Editing an antibody Fv against a HEPN domain-containing protein from Curtobacterium

Target sequence: MYVESTSHADWKAAGANAVLGGIAASDAICGALLGHHHLGEDHAAARRLLDQACAPDTRPGQHFKRLTDEKTHFQYSSSRVTQEKTRTLVTALERLVSTLHDRI

Starting heavy and light chains, each numbered sequentially: VH: EVKLVESGGGLVKPGGSLKLSCTASGISLSQYKFSWVRQIPEKRLEWVASIAANSNIYYPDSVKGRFTISRDNVRNILYLQMSSLRSEDTALYYCARLRTEGYWGQGTLVTVSS VL: DIVMTQAAFSNPVTLGTSASISCRSTKSLVKYFGIIFLYWYLQKPGQSPQLLIYQASKRASGVPDRFSSSGSGTDFTLRISRVEAEDVGVYYCAQTATTPTTFGGGTKLEIK

Computed backbone of the complex, before any changes:
């Protein structure tokens, strides 16, 4: 797993992939449960739709927020990231995938 | 506290039918994918049906066309209607949520014998 | 269908020592986002199965950290450090990467 590397480039790759994966997982959950998903870049709107899909459980939305709050930071080529933050994002992705597989 | 309780098992002749129930408390059947898994005595676990939160339904080829999973979201009961039963369907039948929070009932025994 | 293969018995272990239980799949269990859809269940004598490990490495709630699991996509190992008498039972691996969900035949843990 790239997150357990000592390489900053590996951490950045792992975190960026986690963000993209989390958005894809959220779209899959919404598509399966609601018949549609949020289009566009408004992550707060995307989170609200995910919360609607998983209601009354707001934990998937919390995991989504953790991922999307870090999107720009992990995707800029010059940005520095930590292993600890990267682990947080990978864990949030894993929780969203667990939500998908627990429900669908 | 999550609790799953199966019932409806019993002795049935080959070709017969039986309907199993699983009553859930502490968890909503409409929110998660729930499954029926059977255990051949002392040995193998075999998945036999699932119903997802979006009501998609899945069966393995071994029971497709003979078993029907359904649920009553108001009463919070999961069902397995079994028909055209065979001796190889003899097993302890569990209802379960398999994945991140593995909840299993105690099982209900189905015996298919002449 | 993905076949999950386990030996029926582990080598007997002394209480307090480590045990390993192997599981092999006929196809990779790695799916999208690099997540491995392998699960371990324990069935203690006279009880229903209980989840130990989900997604190859995550411990289920209440499972002690002496249980761990690792794997490379088709070959998986459950490790139990400091085996206790309560660990006796049959250990099943399972995959949910592909329908139908399939289980290994179970490995019985034996204490010397």
């Amino acid at each position: 797993m790239y997150v357990e590397s000592t390489s900053h480039a590996d951490w950045k790759a792992a975190g960026a992939n986690a963000v993209l994966g989390g958005i894809a997982a959220s779209d899959a959950i919404c598509g399966a449960l609601l018949g549609h998903h949020h289009l566009g870049e408004d992550h707060a709107a995307a989170r609200r739709l995910l919360d609607q899909a998983c209601a009354p459980d707001t934990r998937p939305g919390q995991h989504f927020k953790r991922l999307t709050d870090e999107k720009t930071h992990f995707q800029y080529s010059s940005s520095r990231v930590t292993q600890e933050k990267t682990r947080t994002l990978v864990t949030a992705l894993e929780r969203l995938v667990s939500t998908l597989h627990d429900r669908i | 506290e999550v609790k799953l309780v199966e019932s409806g098992g019993g002795l049935v002749k080959p070709g017969g039918s039986l309907k199993l129930s699983c009553t859930a408390s502490g968890i909503s059947l409409s929110q998660y994918k729930f499954s029926w898994v059977r255990q051949i005595p002392e040995k193998r676990l075999e998945w036999v049906a699932s119903i997802a939160a979006n009501s998609n339904i899945y069966y393995p080829d071994s029971v497709k066309g003979r078993f029907t999973i359904s649920r009553d979201n108001v009463r919070n009961i999961l069902y397995l209607q079994m028909s055209s039963l065979r001796s190889e369907d003899t097993a302890l039948y569990y209802c379960a949520r398999l994945r991140t929070e593995g909840y299993w009932g105690q099982g209900t025994l189905v015996t298919v014998s002449s | 269908d993905i076949v999950m293969t386990q030996a029926a018995f582990s080598n007997p272990v002394t209480l307090g020592t480590s045990a390993s239980i192997s599981c092999r799949s006929t196809k990779s269990l790695v799916k999208y986002f690099g997540i491995i859809f392998l699960y371990w269940y324990l069935q203690k004598p006279g009880q229903s199965p209980q989840l130990l490990i989900y997604q190859a490495s995550k411990r289920a709630s209440g499972v002690p950290d002496r249980f761990s699991s690792s794997g490379s996509g088709t070959d998986f190992t459950l490790r139990i450090s400091r085996v206790e008498a309560e660990d006796v039972g049959v250990y099943y691996c399972a995959q949910t990467a592909t329908t139908p969900t399939t289980f290994g035949g179970g490995t019985k843990l034996e204490i010397k």

All structures and binding effects here are computed, not measured, and may be mistaken.

1. The first mutant combines light p.Phe33Tyr and p.Ile35Val, both in CDR-L1. Light Phe33 rests against target Gly21, Ala24, Leu93 and Val97, and light Ile35 against target Glu94 and Val97. Relative to the starting design, the pair makes a better predicted binder, which becomes the current lead. The tyrosine shifts toward target Asn17 and Leu20, hydrogen-bonding to Asn17 through its own backbone, while the valine covers target Leu93 and Val97. Together they may fit this largely nonpolar helical surface more fully.

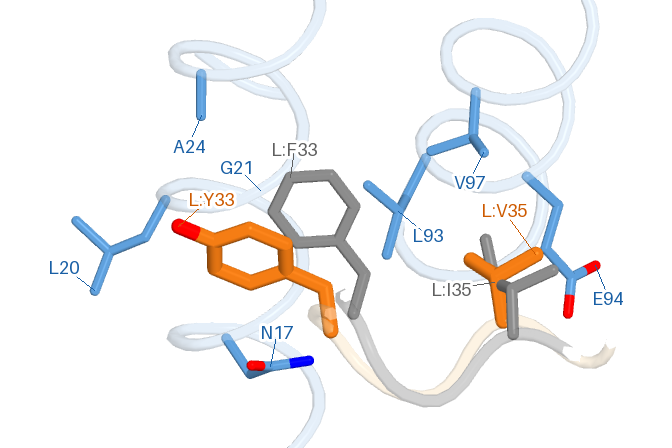
Light p.Phe33Tyr and p.Ile35Val near target Asn17, Leu20, Leu93 and Val97, with old side chains gray, new ones orange and target residues blue. Here and below, any dashes link polar atoms that lie close in one sampled model; only those that persist from model to model count as bonds in the text.

2. This mutant carries heavy p.Lys33Arg (CDR-H1) and light p.Thr96Ser (CDR-L3). The lysine pairs backbones with target Asp102 and hydrogen-bonds to the backbone of Ile104, the target's last residue; the threonine has no lasting contact. Predicted binding rises, and both edits join the current lead. The arginine keeps those bonds and also lies against target Arg103, and the serine's backbone bonds to target His101. Either addition could explain the gain.

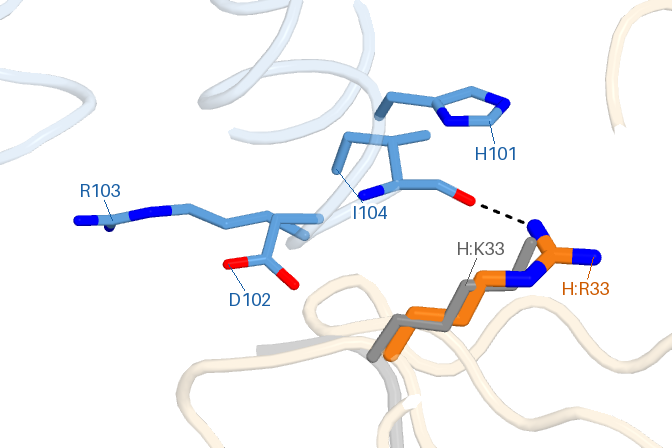
Heavy p.Lys33Arg beside target His101, Asp102, Arg103 and Ile104.

3. The edits are heavy p.Arg33Tyr with light p.Tyr39Phe and p.Ser96His. The arginine holds target Asp102 to Ile104, while light Tyr39 (CDR-L1) and Ser96 both hydrogen-bond to target His101. Predicted affinity worsens, and the current lead stands. Light His96 keeps its bond, but heavy Tyr33 drops the one to target Ile104, and light Phe39, lacking a hydroxyl, only touches His101. These polar losses may be responsible, along with light Tyr32 slipping off target Ala24, Ala25 and Val97.

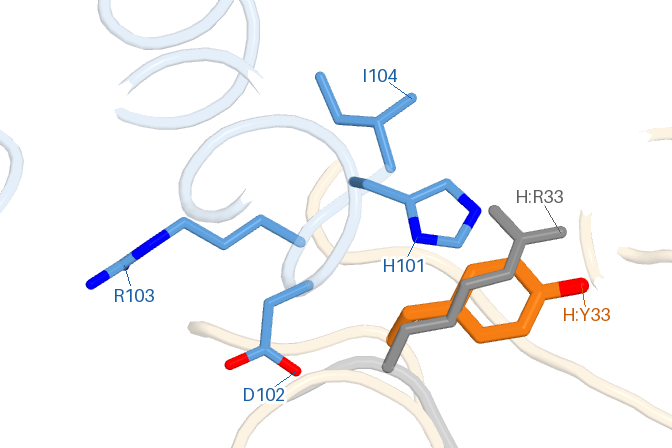
Heavy p.Arg33Tyr with target residues His101 to Ile104.

4. Heavy p.Tyr32Val is paired with light p.Tyr39Trp. The heavy tyrosine, in CDR-H1, only grazes target Asp102 and Arg103; the light one bonds to target His101. Relative to the current lead, this is a far poorer predicted binder and is set aside. The valine touches target Asp102, but the tryptophan makes no lasting contact, and light Ser96 also loses its bond to His101. The larger ring probably fits badly beside that histidine.

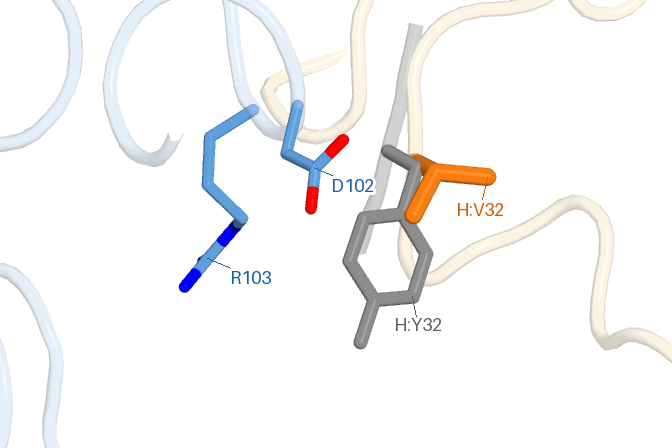
Heavy p.Tyr32Val near target Asp102 and Arg103.

5. This mutant has light p.Val35Ile and p.Pro100Arg. The valine meets target Leu93, Glu94 and Val97, while the proline, in CDR-L3, makes no regular contact. Predicted binding stays about level, so the current lead is unchanged. Isoleucine touches the same residues and the arginine engages none, suggesting that this patch accepts either branched side chain.

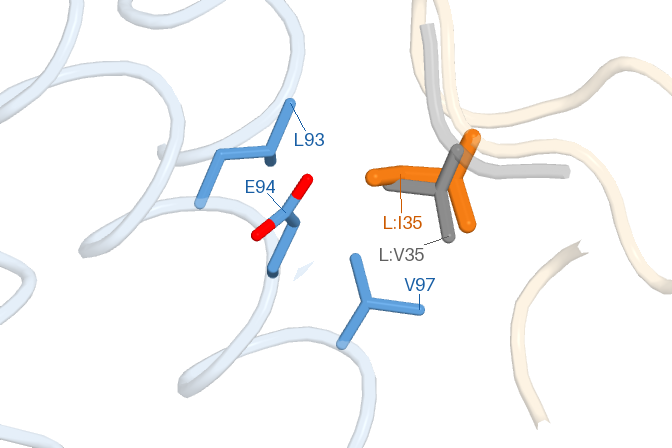
Light p.Val35Ile against target Leu93, Glu94 and Val97.

6. The edits are heavy p.Arg33Met and light p.Tyr39Arg, replacing residues that hydrogen-bond to the target's Ile104 backbone and His101, respectively. Predicted affinity worsens sharply, and neither is kept. The complex cannot be modelled reliably, so its contacts offer no explanation. On chemical grounds, methionine lacks arginine's hydrogen-bond donors, and a flexible, charged arginine may substitute poorly for a tyrosine ring.

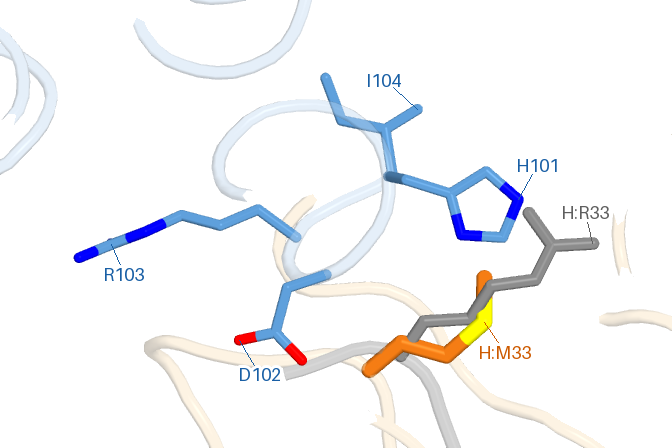
Heavy p.Arg33Met shown with target His101, Asp102, Arg103 and Ile104.

7. Light p.Tyr32Arg and p.Phe37Trp both alter CDR-L1. The tyrosine lies across target Ala24, Ala25, Val97 and Leu100, and the phenylalanine against target Val97 and His101. The pair makes a much poorer predicted binder than the current lead, which is retained. Tryptophan preserves the phenylalanine's contacts, but the arginine disengages, and light Tyr33 leaves target Asn17 and Leu20. A charged group is probably ill suited to this nonpolar patch between helices.

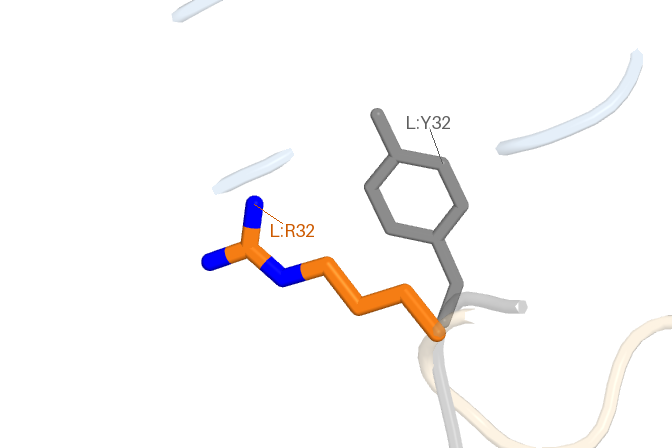
Light p.Tyr32Arg, with the old binder laid onto the new pose and no target residue near enough to draw.

8. Heavy p.Arg33Asn accompanies light p.Tyr39Ile. The arginine contacts target Asp102, Arg103 and Ile104, and the tyrosine target His101. Predicted binding drops steeply, and the mutant is discarded. Asparagine preserves the hydrogen bonds to Asp102 and Ile104 but no longer lies against Arg103, while isoleucine loses His101 altogether. Both replacements may be too short, and isoleucine has no hydroxyl to offer.

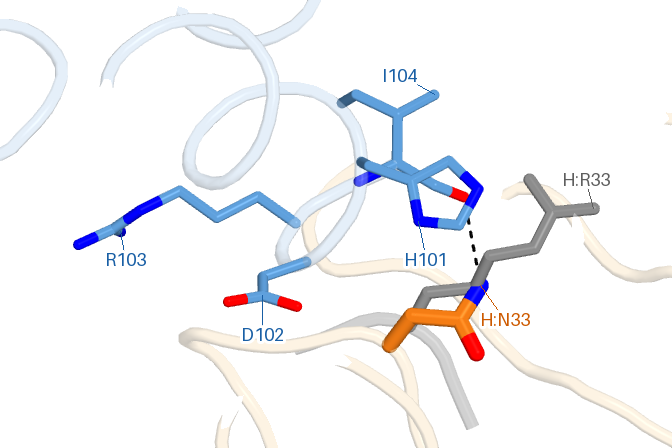
Heavy p.Arg33Asn beside target residues His101 to Ile104.

9. The edits are light p.Tyr33Phe, p.Phe37Tyr and p.Ser96Thr. The tyrosine touches target Asn17, Leu20 and Gly21, the phenylalanine touches target Val97 and His101, and the serine's backbone bonds to His101. Predicted affinity worsens, so the current lead remains. Light Thr96 still bonds to the histidine, but light Phe33 trades target Asn17 and Leu20 for Leu93, and light Tyr37 loses target Val97. Light Tyr32 also sheds much of its contact, so a looser CDR-L1 fit is the likely cause.

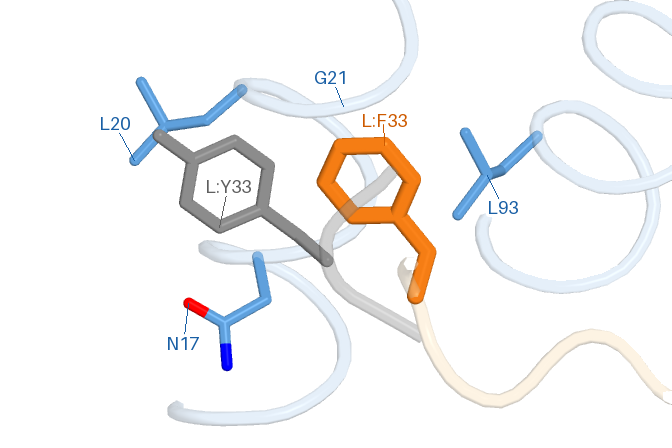
Light p.Tyr33Phe among target Asn17, Leu20, Gly21 and Leu93.

10. Heavy p.Arg99Gly and p.Glu101Tyr, in CDR-H3, come with light p.Thr99Pro, in CDR-L3. The arginine hydrogen-bonds to the side chain and backbone of target His101; the other two have no lasting contact. The mutant is a roughly equivalent predicted binder and does not replace the current lead. The glycine and tyrosine only brush the target, the proline stays clear, and light Ser96 loses its bond. Heavy Arg33, however, takes over the bonds to His101, which may offset the losses.

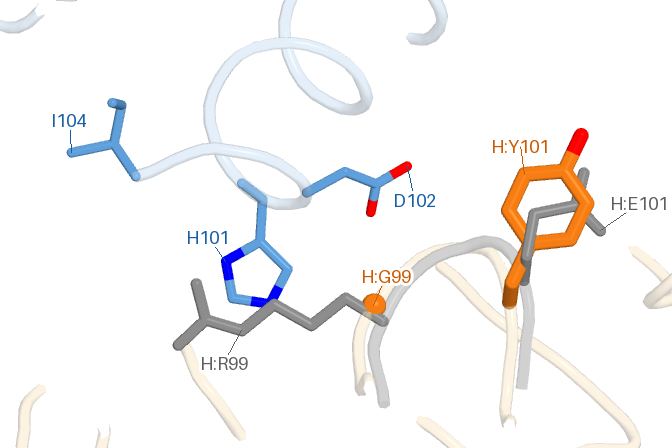
Heavy p.Arg99Gly and p.Glu101Tyr near target His101, Asp102 and Ile104.

11. This mutant pairs heavy p.Arg33Tyr with light p.Ser96Thr. The arginine bonds to the backbones of target Asp102 and Ile104, and the serine to target His101. Predicted binding drops markedly, and neither edit is adopted. Threonine touches and bonds to His101, but tyrosine again lacks the bond to Ile104. That loss plausibly contributes, although the contacts do not explain why the drop is larger than in mutant 3.

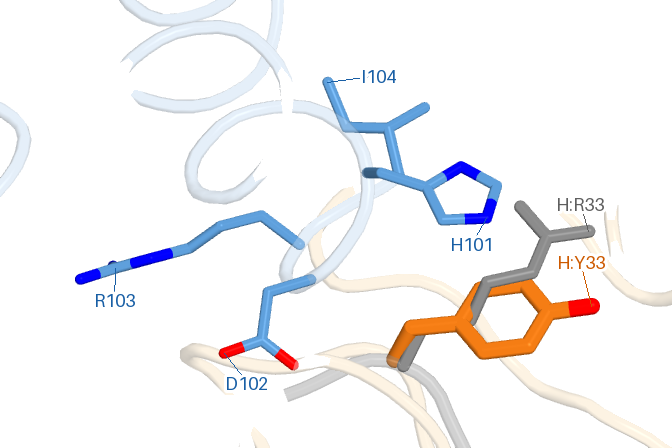
Heavy p.Arg33Tyr next to target His101, Asp102, Arg103 and Ile104.

12. The edits are heavy p.Tyr32His and p.Thr100Arg. The tyrosine skims target Asp102 and Arg103, and the threonine, in CDR-H3, sits against Asp102. Predicted affinity worsens greatly, leaving the current lead in place. The histidine bonds to target Asp102 and the arginine to target Ser98, but this arginine and light Lys58 now lie near target Arg95. Light Tyr39 and Ser96 also lose their bonds to target His101. Those losses and repulsion between positive charges probably outweigh the new bonds.

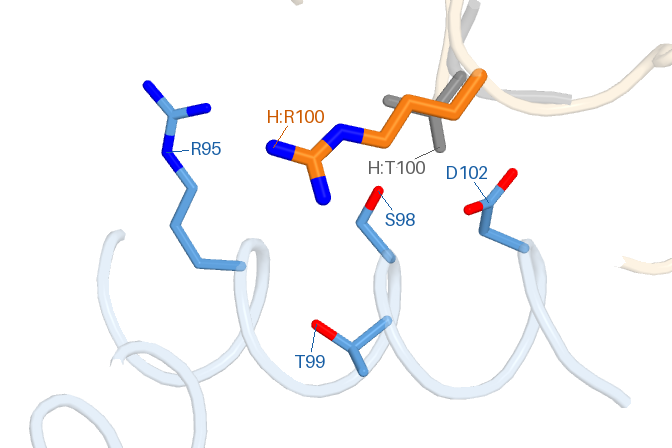
Heavy p.Thr100Arg with target Arg95, Ser98, Thr99 and Asp102.

13. This mutant combines heavy p.Phe34Met, p.Arg99Gly and p.Glu101Tyr. The arginine bonds to target His101, while the phenylalanine, in CDR-H1, and the glutamate do not engage the target. Relative to the current lead, it is a better predicted binder, and all three edits are carried forward. As in mutant 10, heavy Arg33 takes over His101 and light Ser96 loses its bond. The methionine makes no lasting target contact, so the contacts do not explain the different outcome. It may help position neighboring heavy Arg33, but this mutant also lacks light p.Thr99Pro.

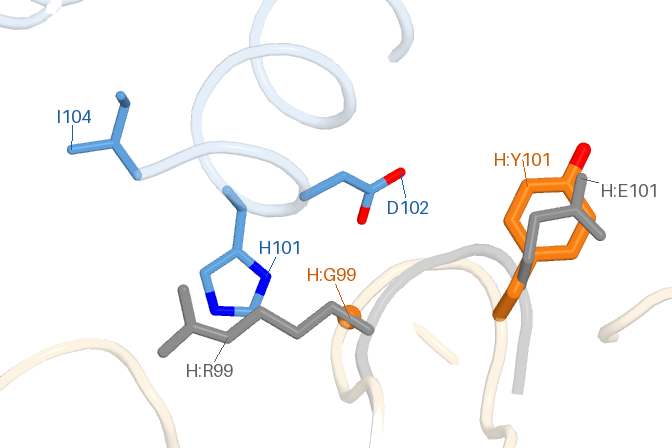
Heavy p.Arg99Gly and p.Glu101Tyr beside target His101, Asp102 and Ile104.

14. Heavy p.Ala52Leu and p.Ala53Leu, in CDR-H2, are joined by light p.Tyr32Met. Heavy Ala52 touches target Ile104, heavy Ala53 pairs backbones with target Arg103, and the tyrosine covers target Ala24, Ala25, Val97 and Leu100. Predicted binding drops heavily, and the edits are dropped. No dependable model of the complex emerges. The leucines might crowd the target's C-terminus, or methionine might fail to replace the broad ring.

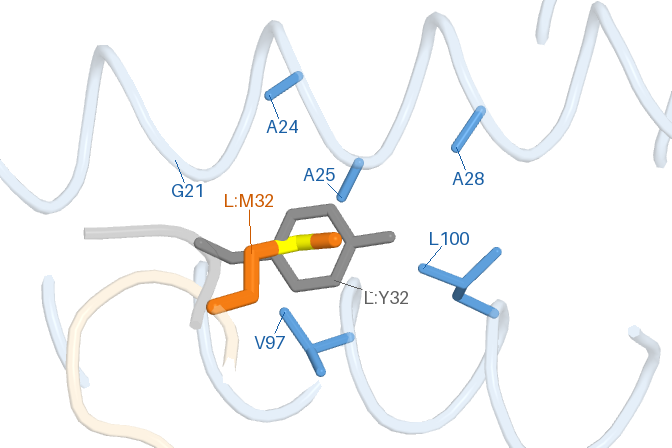
Light p.Tyr32Met shown with target Ala24, Ala25, Val97 and Leu100.

15. The edits are light p.Tyr33Ile and p.Val35Leu. The tyrosine spans target Asn17, Leu20 and Gly21, and the valine meets target Leu93 and Val97. Predicted affinity worsens substantially, and the current lead is kept. Leucine retains the valine's contacts, but isoleucine reaches only Asn17, and heavy Arg33 loses part of its hold on target His101 and Arg103. A flat ring probably covers the helix around Gly21 better than a branched side chain does.

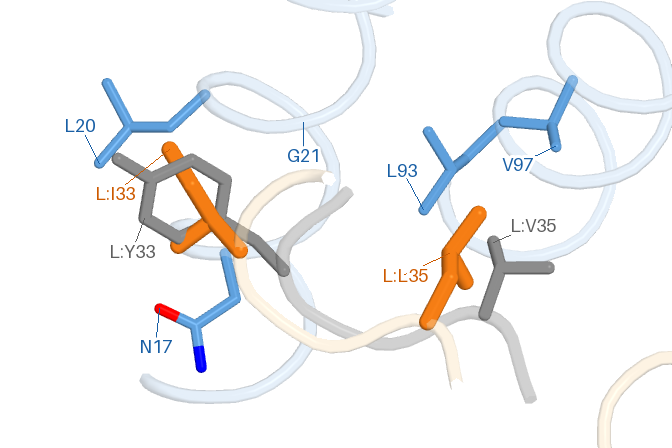
Light p.Tyr33Ile and p.Val35Leu with target Asn17, Leu20, Gly21, Leu93 and Val97.

16. Heavy p.Ser28Thr, in CDR-H1, is combined with light p.Val35Ile and p.Pro100Arg. Of the old residues, only the valine engages the target, at Leu93 and Val97. The result is a roughly equivalent predicted binder, and the current lead stands. Isoleucine adds contact with target Glu94, apparently to little effect, and the other new residues remain off the interface.

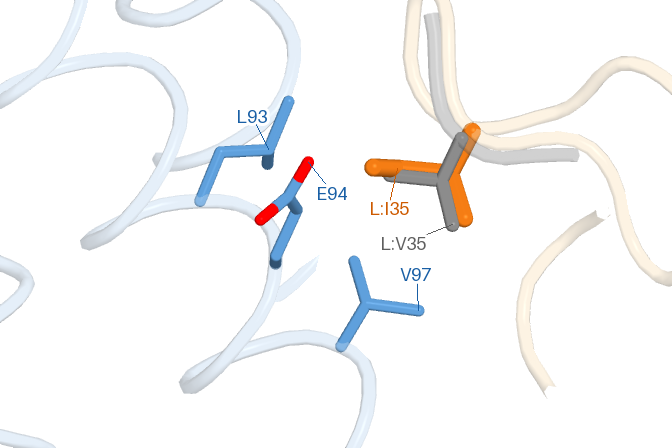
Light p.Val35Ile beside target Leu93, Glu94 and Val97.

17. This mutant carries heavy p.Arg33Lys and p.Ala53Leu. The arginine now hydrogen-bonds along target His101 to Ile104, and the alanine pairs backbones with target Arg103. Predicted binding drops, so neither edit is retained. Leucine keeps the pairing and reaches target Leu33, but lysine preserves only the bond to Asp102 and contact with Arg103 and Ile104. Since the charge is unchanged, arginine's broader hydrogen-bonding group seems to matter, though the leucine may share the cost.

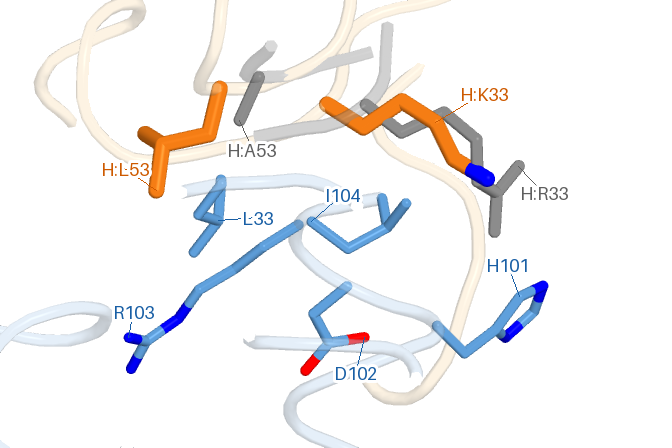
Heavy p.Arg33Lys and p.Ala53Leu near target Leu33 and His101 to Ile104.

18. The edits are light p.Val35Ile, p.Thr99Pro and p.Pro100Arg. The valine touches target Leu93 and Val97, and the two CDR-L3 residues make no regular contact. Predicted affinity is roughly maintained, and the current lead is unchanged. Isoleucine again adds target Glu94 while the other two stay unengaged, suggesting that these positions tolerate the changes without benefiting.

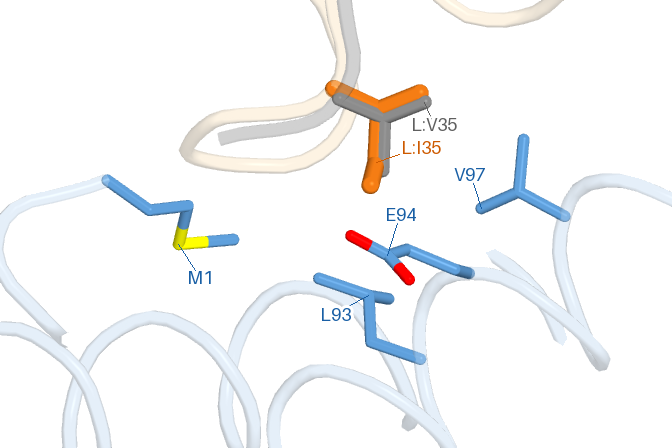
Light p.Val35Ile next to target Leu93, Glu94 and Val97.

The best design overall is mutant 13, predicted to bind far better than the starting Fv. It carries heavy p.Lys33Arg, p.Phe34Met, p.Arg99Gly and p.Glu101Tyr, with light p.Phe33Tyr, p.Ile35Val and p.Thr96Ser.

Final sequences: VH: EVKLVESGGGLVKPGGSLKLSCTASGISLSQYRMSWVRQIPEKRLEWVASIAANSNIYYPDSVKGRFTISRDNVRNILYLQMSSLRSEDTALYYCARLGTYGYWGQGTLVTVSS VL: DIVMTQAAFSNPVTLGTSASISCRSTKSLVKYYGVIFLYWYLQKPGQSPQLLIYQASKRASGVPDRFSSSGSGTDFTLRISRVEAEDVGVYYCAQSATTPTTFGGGTKLEIK

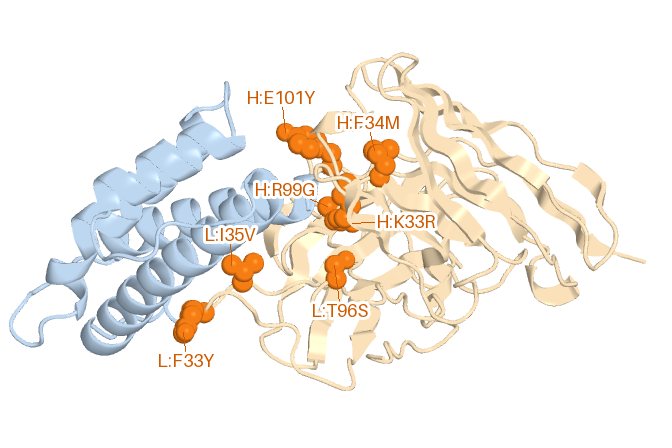
The whole final complex, with the target pale blue, the binder pale orange and side chains that differ from the start as orange spheres.

The predictions favor a binder that holds the target's C-terminus with hydrogen bonds and covers the adjoining helices with rings, although edits made in combination leave each residue's share uncertain. For target His101 to Ile104, they favor arginine at heavy 33 and tyrosine at light 39, whose ring and hydroxyl suit His101. Small residues at heavy 52 and 53 sit against the target's last residues, and serine at light 96 adjoins His101. Heavy Arg97 forms a salt bridge with target Asp102, and heavy Thr100 bonds to target Ser98 and Asp102. Glycine at heavy 99, which may leave room for heavy Arg33, is favored together with heavy Met34 and Tyr101.

On the helices, the predictions favor tyrosines at light 32 and 33 over the surface from target Asn17 to Ala25, phenylalanine at light 37 against target Val97, and either valine or isoleucine at light 35. Light Gln55 and Lys58, never varied, supply polar partners for target Glu94. The changes to avoid, on these predictions, are replacing heavy Arg33 or light Tyr39, removing the rings at light 32 and 33, adding bulk at heavy 52 and 53, and bringing positive charge near target Arg95.